Mutating a minibinder against a DnaA C-terminal domain-containing protein

The binder covered a mixed surface of its target, where a loop bearing exposed isoleucines lay beside helices offering nonpolar side chains, hydrogen-bonding groups and positive charge. The target was the chromosomal replication initiator DnaA C-terminal domain-containing protein of Mesorhizobium sp. Pch-S, and the binder was a helical protein of 81 residues.

Target sequence: MEPHRFCPFEGAGMSFVTPASQIIAGARPIVIPRTEAQQIIADVAHEHGVTYAEVLSASRARKLVVARYDAMAAVYRAKPQLSLMQMGKMFRRDPKTVWHGLMRRGLK

Starting binder: GPLSKEDQRRLDEIEDLFIELLNEYFIAVEKGEKLSEEFGRKIERAKELIAKMKKAELSEEDRKKVDFLEANNELFRAAYQ

Computed backbone of the complex, before any changes:
Amino acid sequence: MEPHRFCPFEGAGMSFVTPASQIIAGARPIVIPRTEAQQIIADVAHEHGVTYAEVLSASRARKLVVARYDAMAAVYRAKPQLSLMQMGKMFRRDPKTVWHGLMRRGLK
Amino acid sequence: GPLSKEDQRRLDEIEDLFIELLNEYFIAVEKGEKLSEEFGRKIERAKELIAKMKKAELSEEDRKKVDFLEANNELFRAAYQ
Repeated sequence: MEPHRFCPFEGAGMSFVTPASQIIAGARPIVIPRTEAQQIIADVAHEHGVTYAEVLSASRARKLVVARYDAMAAVYRAKPQLSLMQMGKMFRRDPKTVWHGLMRRGLK
Repeated sequence: GPLSKEDQRRLDEIEDLFIELLNEYFIAVEKGEKLSEEFGRKIERAKELIAKMKKAELSEEDRKKVDFLEANNELFRAAYQ
């Protein structure tokens, strides 16, 4: 069974949805799937040795800024139909910051 | 057909709430923290907007998107409770 048989975000140009996302309450785990974009962010964060929360944080630490811009680039490459506004919401950043990060990576 | 401006604004807000809920959920899981009361309020707001969208005459594509957003909002509610 393919769990991705229907994904309206892919069809509508929206990006979007691990076992790491489980909330365990006794014997009844709640599993909420990451969107593709969120999984990319998590993967890039892992590659940089930082956390998902740190990538989304306001920190301007050099290591985090590099990871954050790499994550923006990776999301954009996978989902070029995303608007700067949508990406801004994903990264908790102003769309101008997203545009700047993509320019630094040669994608804008 | 295309959505009315009001229905498009509602759908945009639902999608924004969905992104916010996803981020808050995964950050909370990563840190081992409880989900906030604001997380719960976002779930209820999204539910309200989804109910209004379901009264509109939607294309098959838009209806599938609204159903997807609703299903995920219910997962957030289950995780919150």

At the start, binder helix 1 ran from target K89 and M90 past Q38 to Y52 and A53, while the end of helix 3 rested on target I30 and I32. Every structure, and every gain, loss or lack of change, was estimated by computation rather than measured. Each design was made from, and compared with, the best one so far, called the reference. Mutations always refer to the binder.

1. E15R+F18W+E30Q altered helix 1. E15 had no stable contact, F18 lay against target T35, and E30 hydrogen-bonded to target T51 and the backbone of Y52 and A53. Predicted binding was much weaker, and the binder could not be placed reliably. Neutralizing E30 or enlarging F18 may have spoiled the fit, but their effects were not separated.

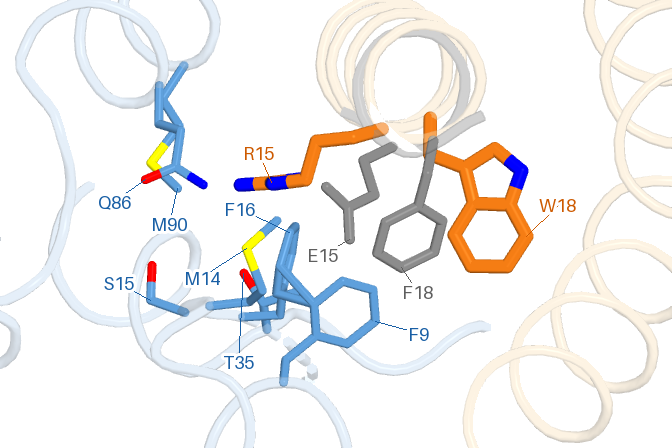
E15R and F18W overlaid on the reference pose near target F9, T35 and Q86, with old side chains gray, new ones orange and target residues blue. The close-ups each come from a single predicted structure, whose polar contacts are dashed; the text follows the consensus of the predictions, so the two can differ.

2. F26N replaced a ring that packed against target R34, Q38 and Y52 with a small amide. This mutation made predicted binding much weaker. No dependable pose emerged, suggesting that the starting interface relied on the ring's packing.

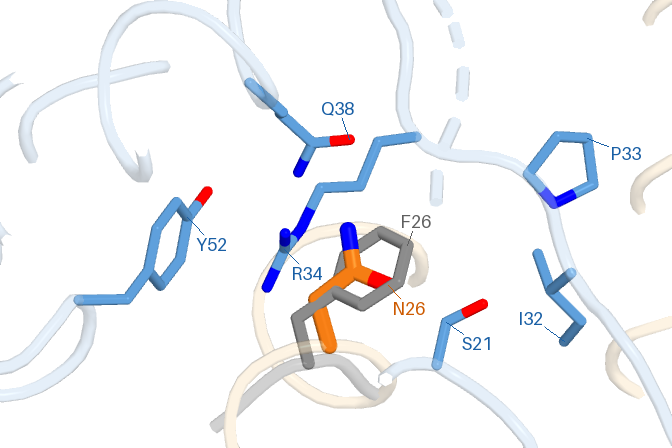
F26N overlaid on the reference pose among target R34, Q38 and Y52.

3. E30K+K64R reversed the charge of the glutamate bonded to target T51, Y52 and A53, and replaced a lysine with no regular partner. The result was much weaker predicted binding, with no clear pose. Lysine's side chain cannot accept hydrogen bonds from backbone amides as glutamate's can, making E30K the likelier cause.

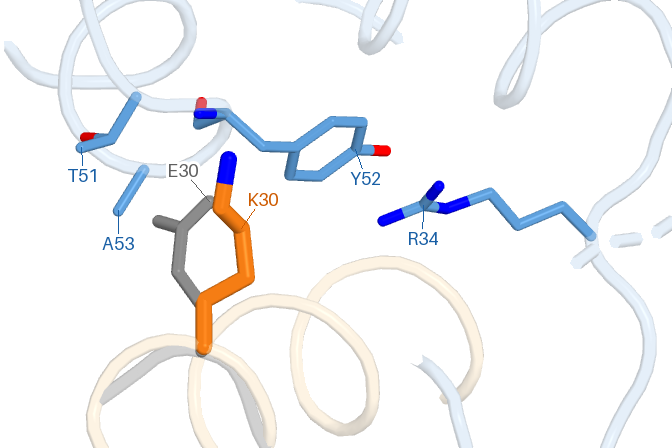
E30K overlaid on the reference pose beside target T51, Y52 and A53.

4. In E15P+N23R+K65D, only N23 had been engaged, touching target L56 and hydrogen-bonding to Q38, Y52 and the M90 backbone. Predicted binding became much weaker, and the binder's placement was uncertain. Arginine may have been too long for this polar site, and proline may have distorted helix 1.

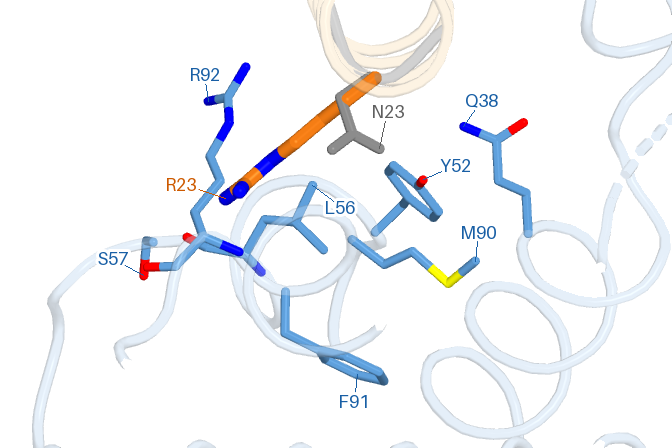
N23R overlaid on the reference pose among target Q38, Y52, L56 and M90.

5. N23D+K64S+K65R turned the same hydrogen-bonding asparagine into an acid and replaced two lysines that lacked stable contacts. Predicted binding was weaker. In a shifted pose, D23 still bonded to target Q38 and Y52 but not to the M90 backbone, plausibly because aspartate has no amide hydrogen to offer a carbonyl.

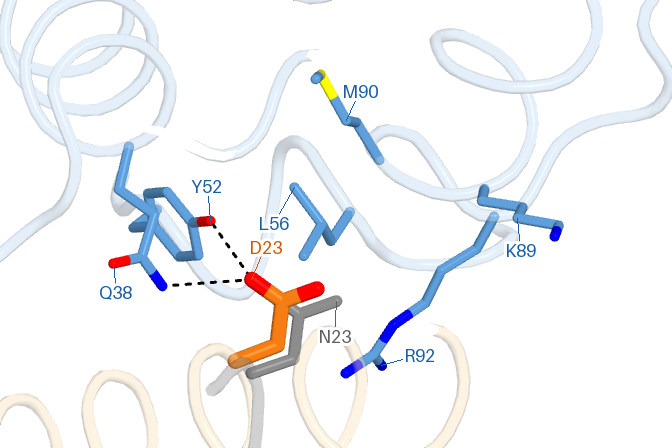
N23D with target Q38, Y52, L56 and M90.

6. F68Y added a hydroxyl to a helix 3 ring that had no consistent contact. Predicted binding was stronger, and this design replaced the starting binder as the reference. Y68 lay against target P8 and F9, and binder F26 gained contact with target P33. Engaging the target's N-terminal loop probably supplied the benefit.

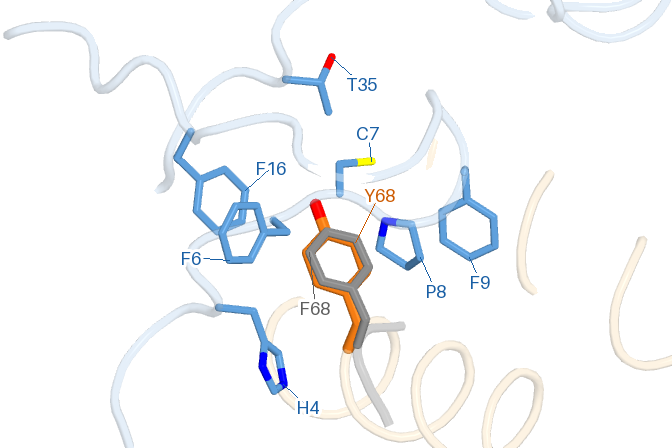
F68Y near target F6, P8 and F9.

7. E24R reversed the charge of a residue that grazed target R92. Predicted binding was essentially unchanged, so the mutation was not kept. R24 sat near the similarly charged R92, but binder E20 formed a salt bridge to that target arginine, perhaps offsetting the repulsion.

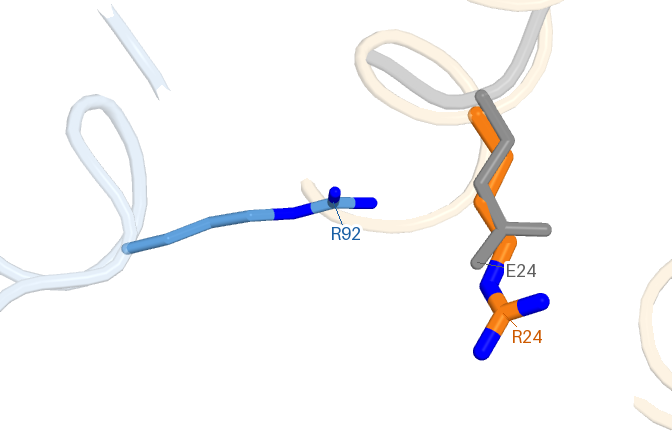
E24R beside target R92.

8. L22N+N72E changed a leucine resting on target Q38 and an asparagine without a lasting contact. The pair gave stronger predicted binding and joined F68Y in the reference. N22 hydrogen-bonded to target R5, and E72 formed a salt bridge with it. The pose shifted, pairing binder L11, E15 and E20 with target F9, Q86 and R92 respectively, while F18 left target T35 and E30 lost its bond to target T51. Holding R5 from both helices may explain the gain, though neither mutation was tested alone.

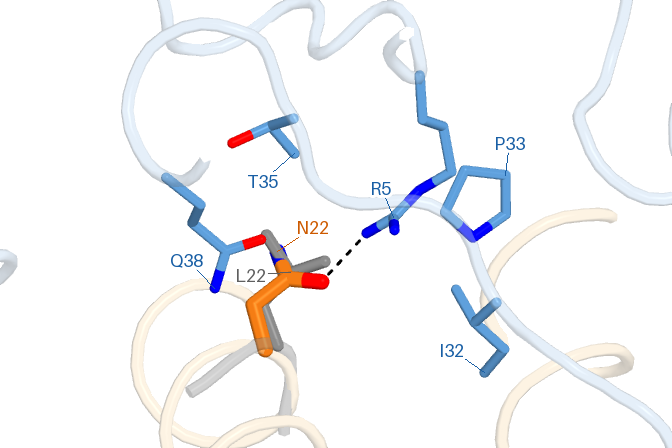
L22N with target R5, T35 and Q38.

9. L11W+D16M+K65V replaced a leucine on target F9, an aspartate salt-bridged to target K89 and a lysine against target M14. Predicted binding was much weaker. The binder moved, W11 left F9, V65 scarcely reached M14, and M16 touched target M85 and K89 without pairing charges. Binder N22 also lost its bond to target R5, so several losses probably added up.

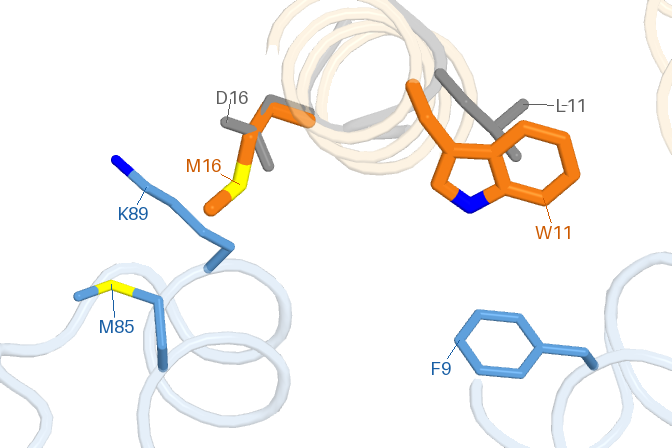
D16M and L11W with target F9, M85 and K89.

10. E57K+Y68R+E72A changed a noncontacting loop residue, the tyrosine now lying on target F6, P8 and P19, and the glutamate paired with target R5. Much weaker predicted binding followed. In the altered pose, R68 and A72 only brushed the target around F9. Removing the ring and the salt bridge together probably loosened helix 3 from the N-terminal loop.

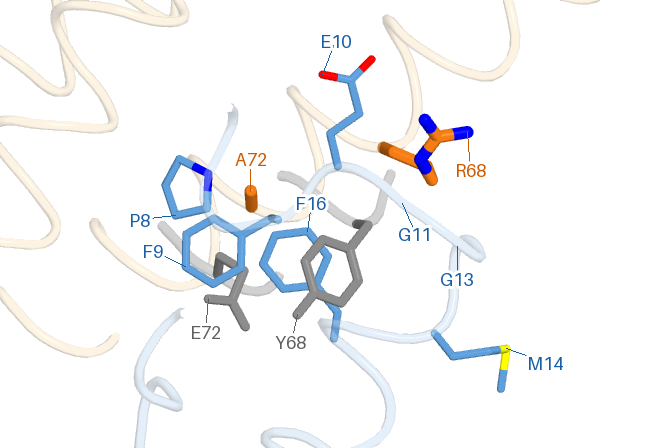
Y68R and E72A near target P8, F9 and E10.

11. L11N+I14M replaced two neighbors of target F9, which L11 packed against and I14 just reached. Predicted binding was weaker. Neither new residue kept a stable contact, and the salt bridges to target K89 and R92 disappeared. As with tryptophan earlier, asparagine may have fitted the F9 ring less well than leucine did.

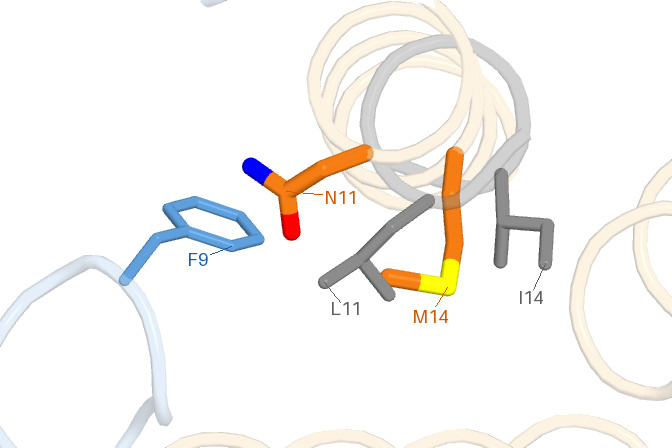
L11N and I14M beside target F9.

12. F26Y+I27V+L75V altered three nonpolar residues: F26 on target I32, P33, R34 and Q38, I27 on target Y52 and A53, and L75 on target A20, S21, I24 and I32. Predicted binding came out much weaker. Y26 hydrogen-bonded to target R34 and both valines stayed in contact, but binder F18 and E20 lost target F9 and R92 respectively. Shorter side chains may have packed less snugly, although the contacts did not clearly explain so large a drop.

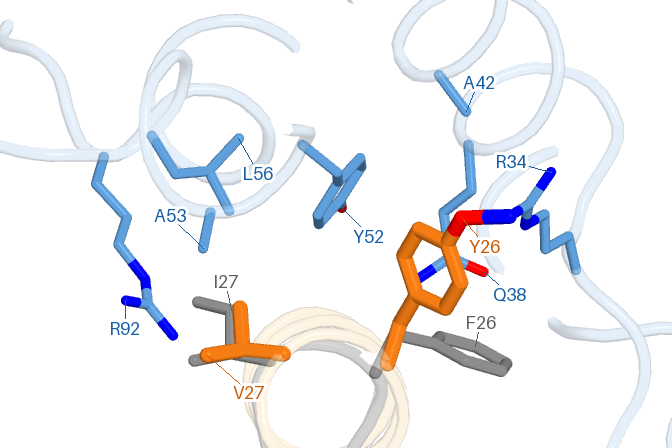
F26Y and I27V with target R34, A42, Y52 and A53.

13. F26H+E72I exchanged the same phenylalanine, along with the glutamate salt-bridged to target R5. This design had much weaker predicted binding. H26 bonded to the backbone of target I32 and P33, while I72 met target F16 instead of R5, and contacts with target F9, Q86 and R92 were lost elsewhere. Losing the R5 salt bridge was a plausible cause, shared with design 10.

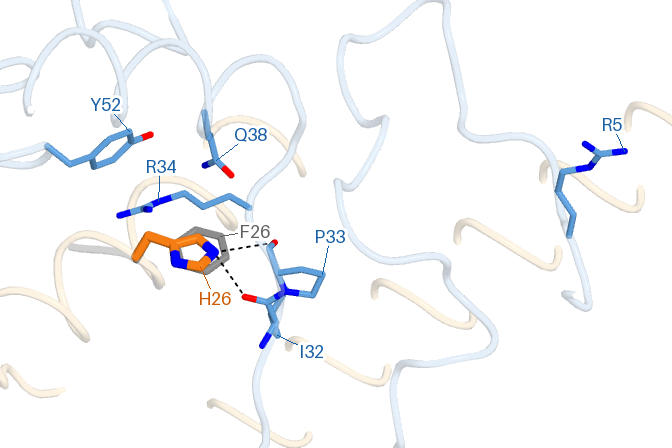
F26H with target I32, P33, R34 and Q38.

14. E24D+F26N+Y68F shortened the acid that grazed target R92, removed the ring on target I32, P33, R34 and Q38, and took the hydroxyl from a tyrosine bonded to the target F6 backbone. Predicted binding was stronger, and all three mutations entered the reference. D24 took over the R92 salt bridge from binder E20, N26 hydrogen-bonded to R34 and touched target Y52, and F68 nestled among target F6, P8, M14 and P19. F26N alone had been very costly in design 2, so the contacts acquired since, or the accompanying mutations, may have made that ring dispensable.

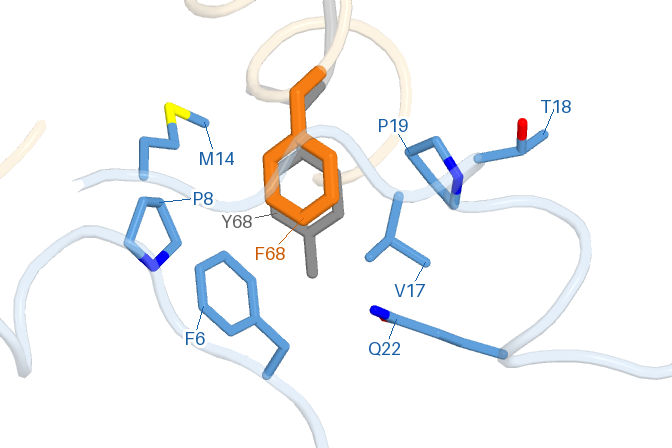
Y68F among target F6, P8, M14 and P19.

15. D24W+F76Q replaced the aspartate paired with target R92 and a phenylalanine resting on target I32. Predicted binding was much weaker. W24 hardly touched R92, Q76 remained on I32, and binder L11 and F18 came off target F9. Since position 24 had tolerated arginine earlier, either its salt bridge had become important or glutamine was a poor partner for the nonpolar I32.

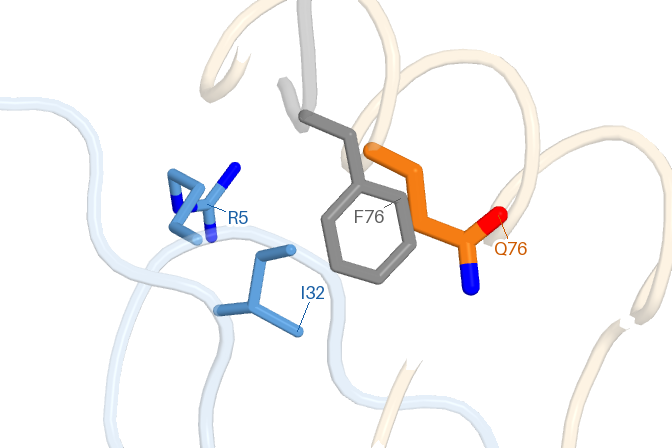
F76Q near target R5 and I32.

16. D16N+I19N+E20I changed the aspartate salt-bridged to target K89, the isoleucine against target K89 and M90, and a glutamate at the edge of target R92. Together they made predicted binding much weaker. The binder shifted, and none of the new residues held a contact. This stretch of helix 1 had probably lost both its charge match and its nonpolar anchor.

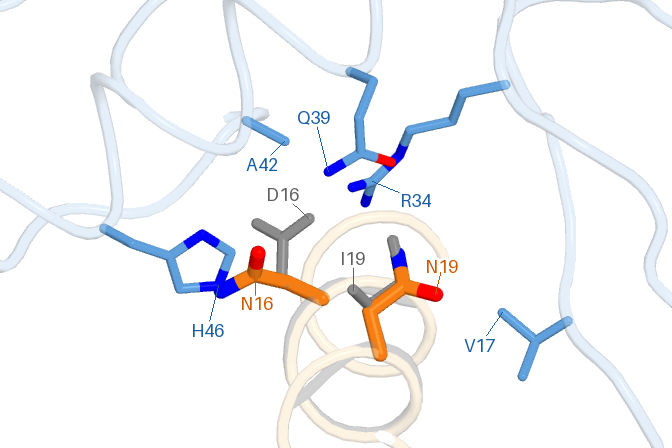
I19N and D16N, with the old binder overlaid on the new pose, near target R34, Q39, A42 and H46.

17. E15L+N22V+Y25F replaced residues that hydrogen-bonded to target Q86, R5 and the I32 backbone, respectively. Predicted binding was much weaker, and no trustworthy pose was found. None of the new side chains could form hydrogen bonds, which suggests that these polar links mattered, at least collectively.

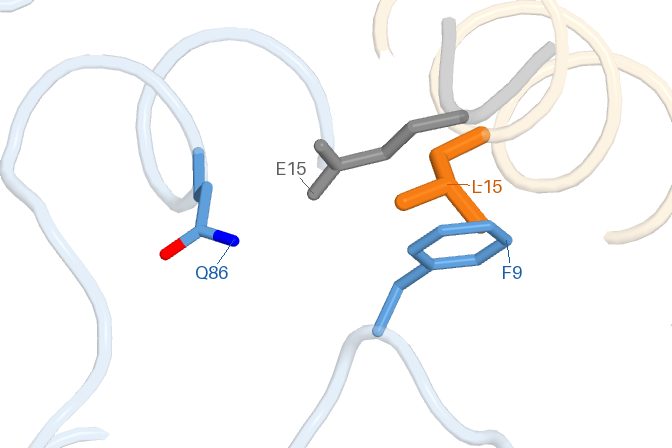
E15L overlaid on the reference pose beside target F9 and Q86.

18. N26F+F68R changed the asparagine bonded to target R34 and the ring among target F6, P8, M14 and P19. Predicted binding was weaker. F26 recovered its earlier packing, but R68 found no stable partner, and binder L11 and F18 lost target F9. A charged side chain facing a nonpolar patch was the likelier cause, though it was not tested alone.

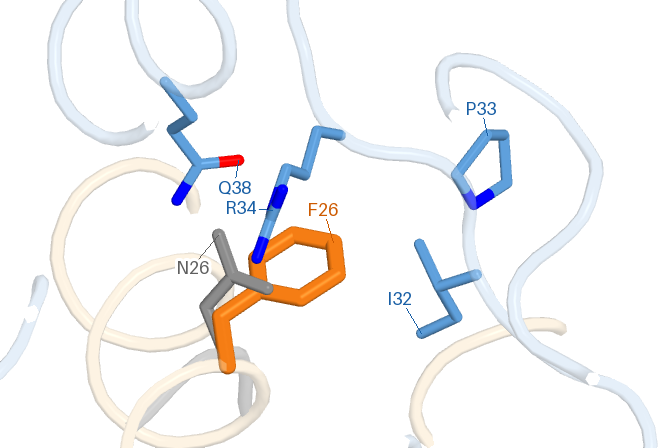
N26F, with the old binder overlaid on the new pose, near target I32, P33, R34 and Q38.

The best overall was design 14, whose predicted binding was much stronger than the starting binder's and whose interface was modelled with confidence. It carried L22N+E24D+F26N+N72E, position 68 having returned to phenylalanine.

Final binder: GPLSKEDQRRLDEIEDLFIELNNDYNIAVEKGEKLSEEFGRKIERAKELIAKMKKAELSEEDRKKVDFLEAENELFRAAYQ

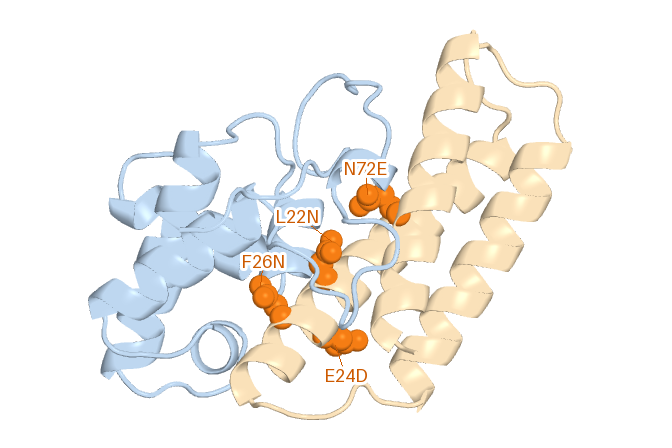
The final complex, with the target pale blue, the binder pale orange and side chains that differ from the start shown as orange spheres.

On binder helix 1, the predictions favored acids and hydrogen-bonding groups matched to specific partners. D16 and D24 faced target K89 and R92, E15 reached target Q86, and E30 met the backbone of target Y52 and A53. The N23 amide linked target Y52 to the M90 backbone, and Y25 bonded to the backbone of target I32. Nonpolar residues filled in between, with L11 and F18 on target F9, I19 on target K89 and M90, and I27 on target Y52 and A53. Position 26 depended on context, favoring phenylalanine at the start but accommodating asparagine later.

On helix 3, the predictions favored an aromatic ring at 68 against target F6, P8 and P19, a glutamate at 72 sharing target R5 with binder N22, and large nonpolar residues at 75 and 76 on target I32. They disfavored designs with arginine at 68, arginine or aspartate at 23, no acid at 16, 30 or 72, or polar replacements at 11, 19 or 76. Most of these mutations came in groups, so the overall pattern is better supported than the role of any one residue.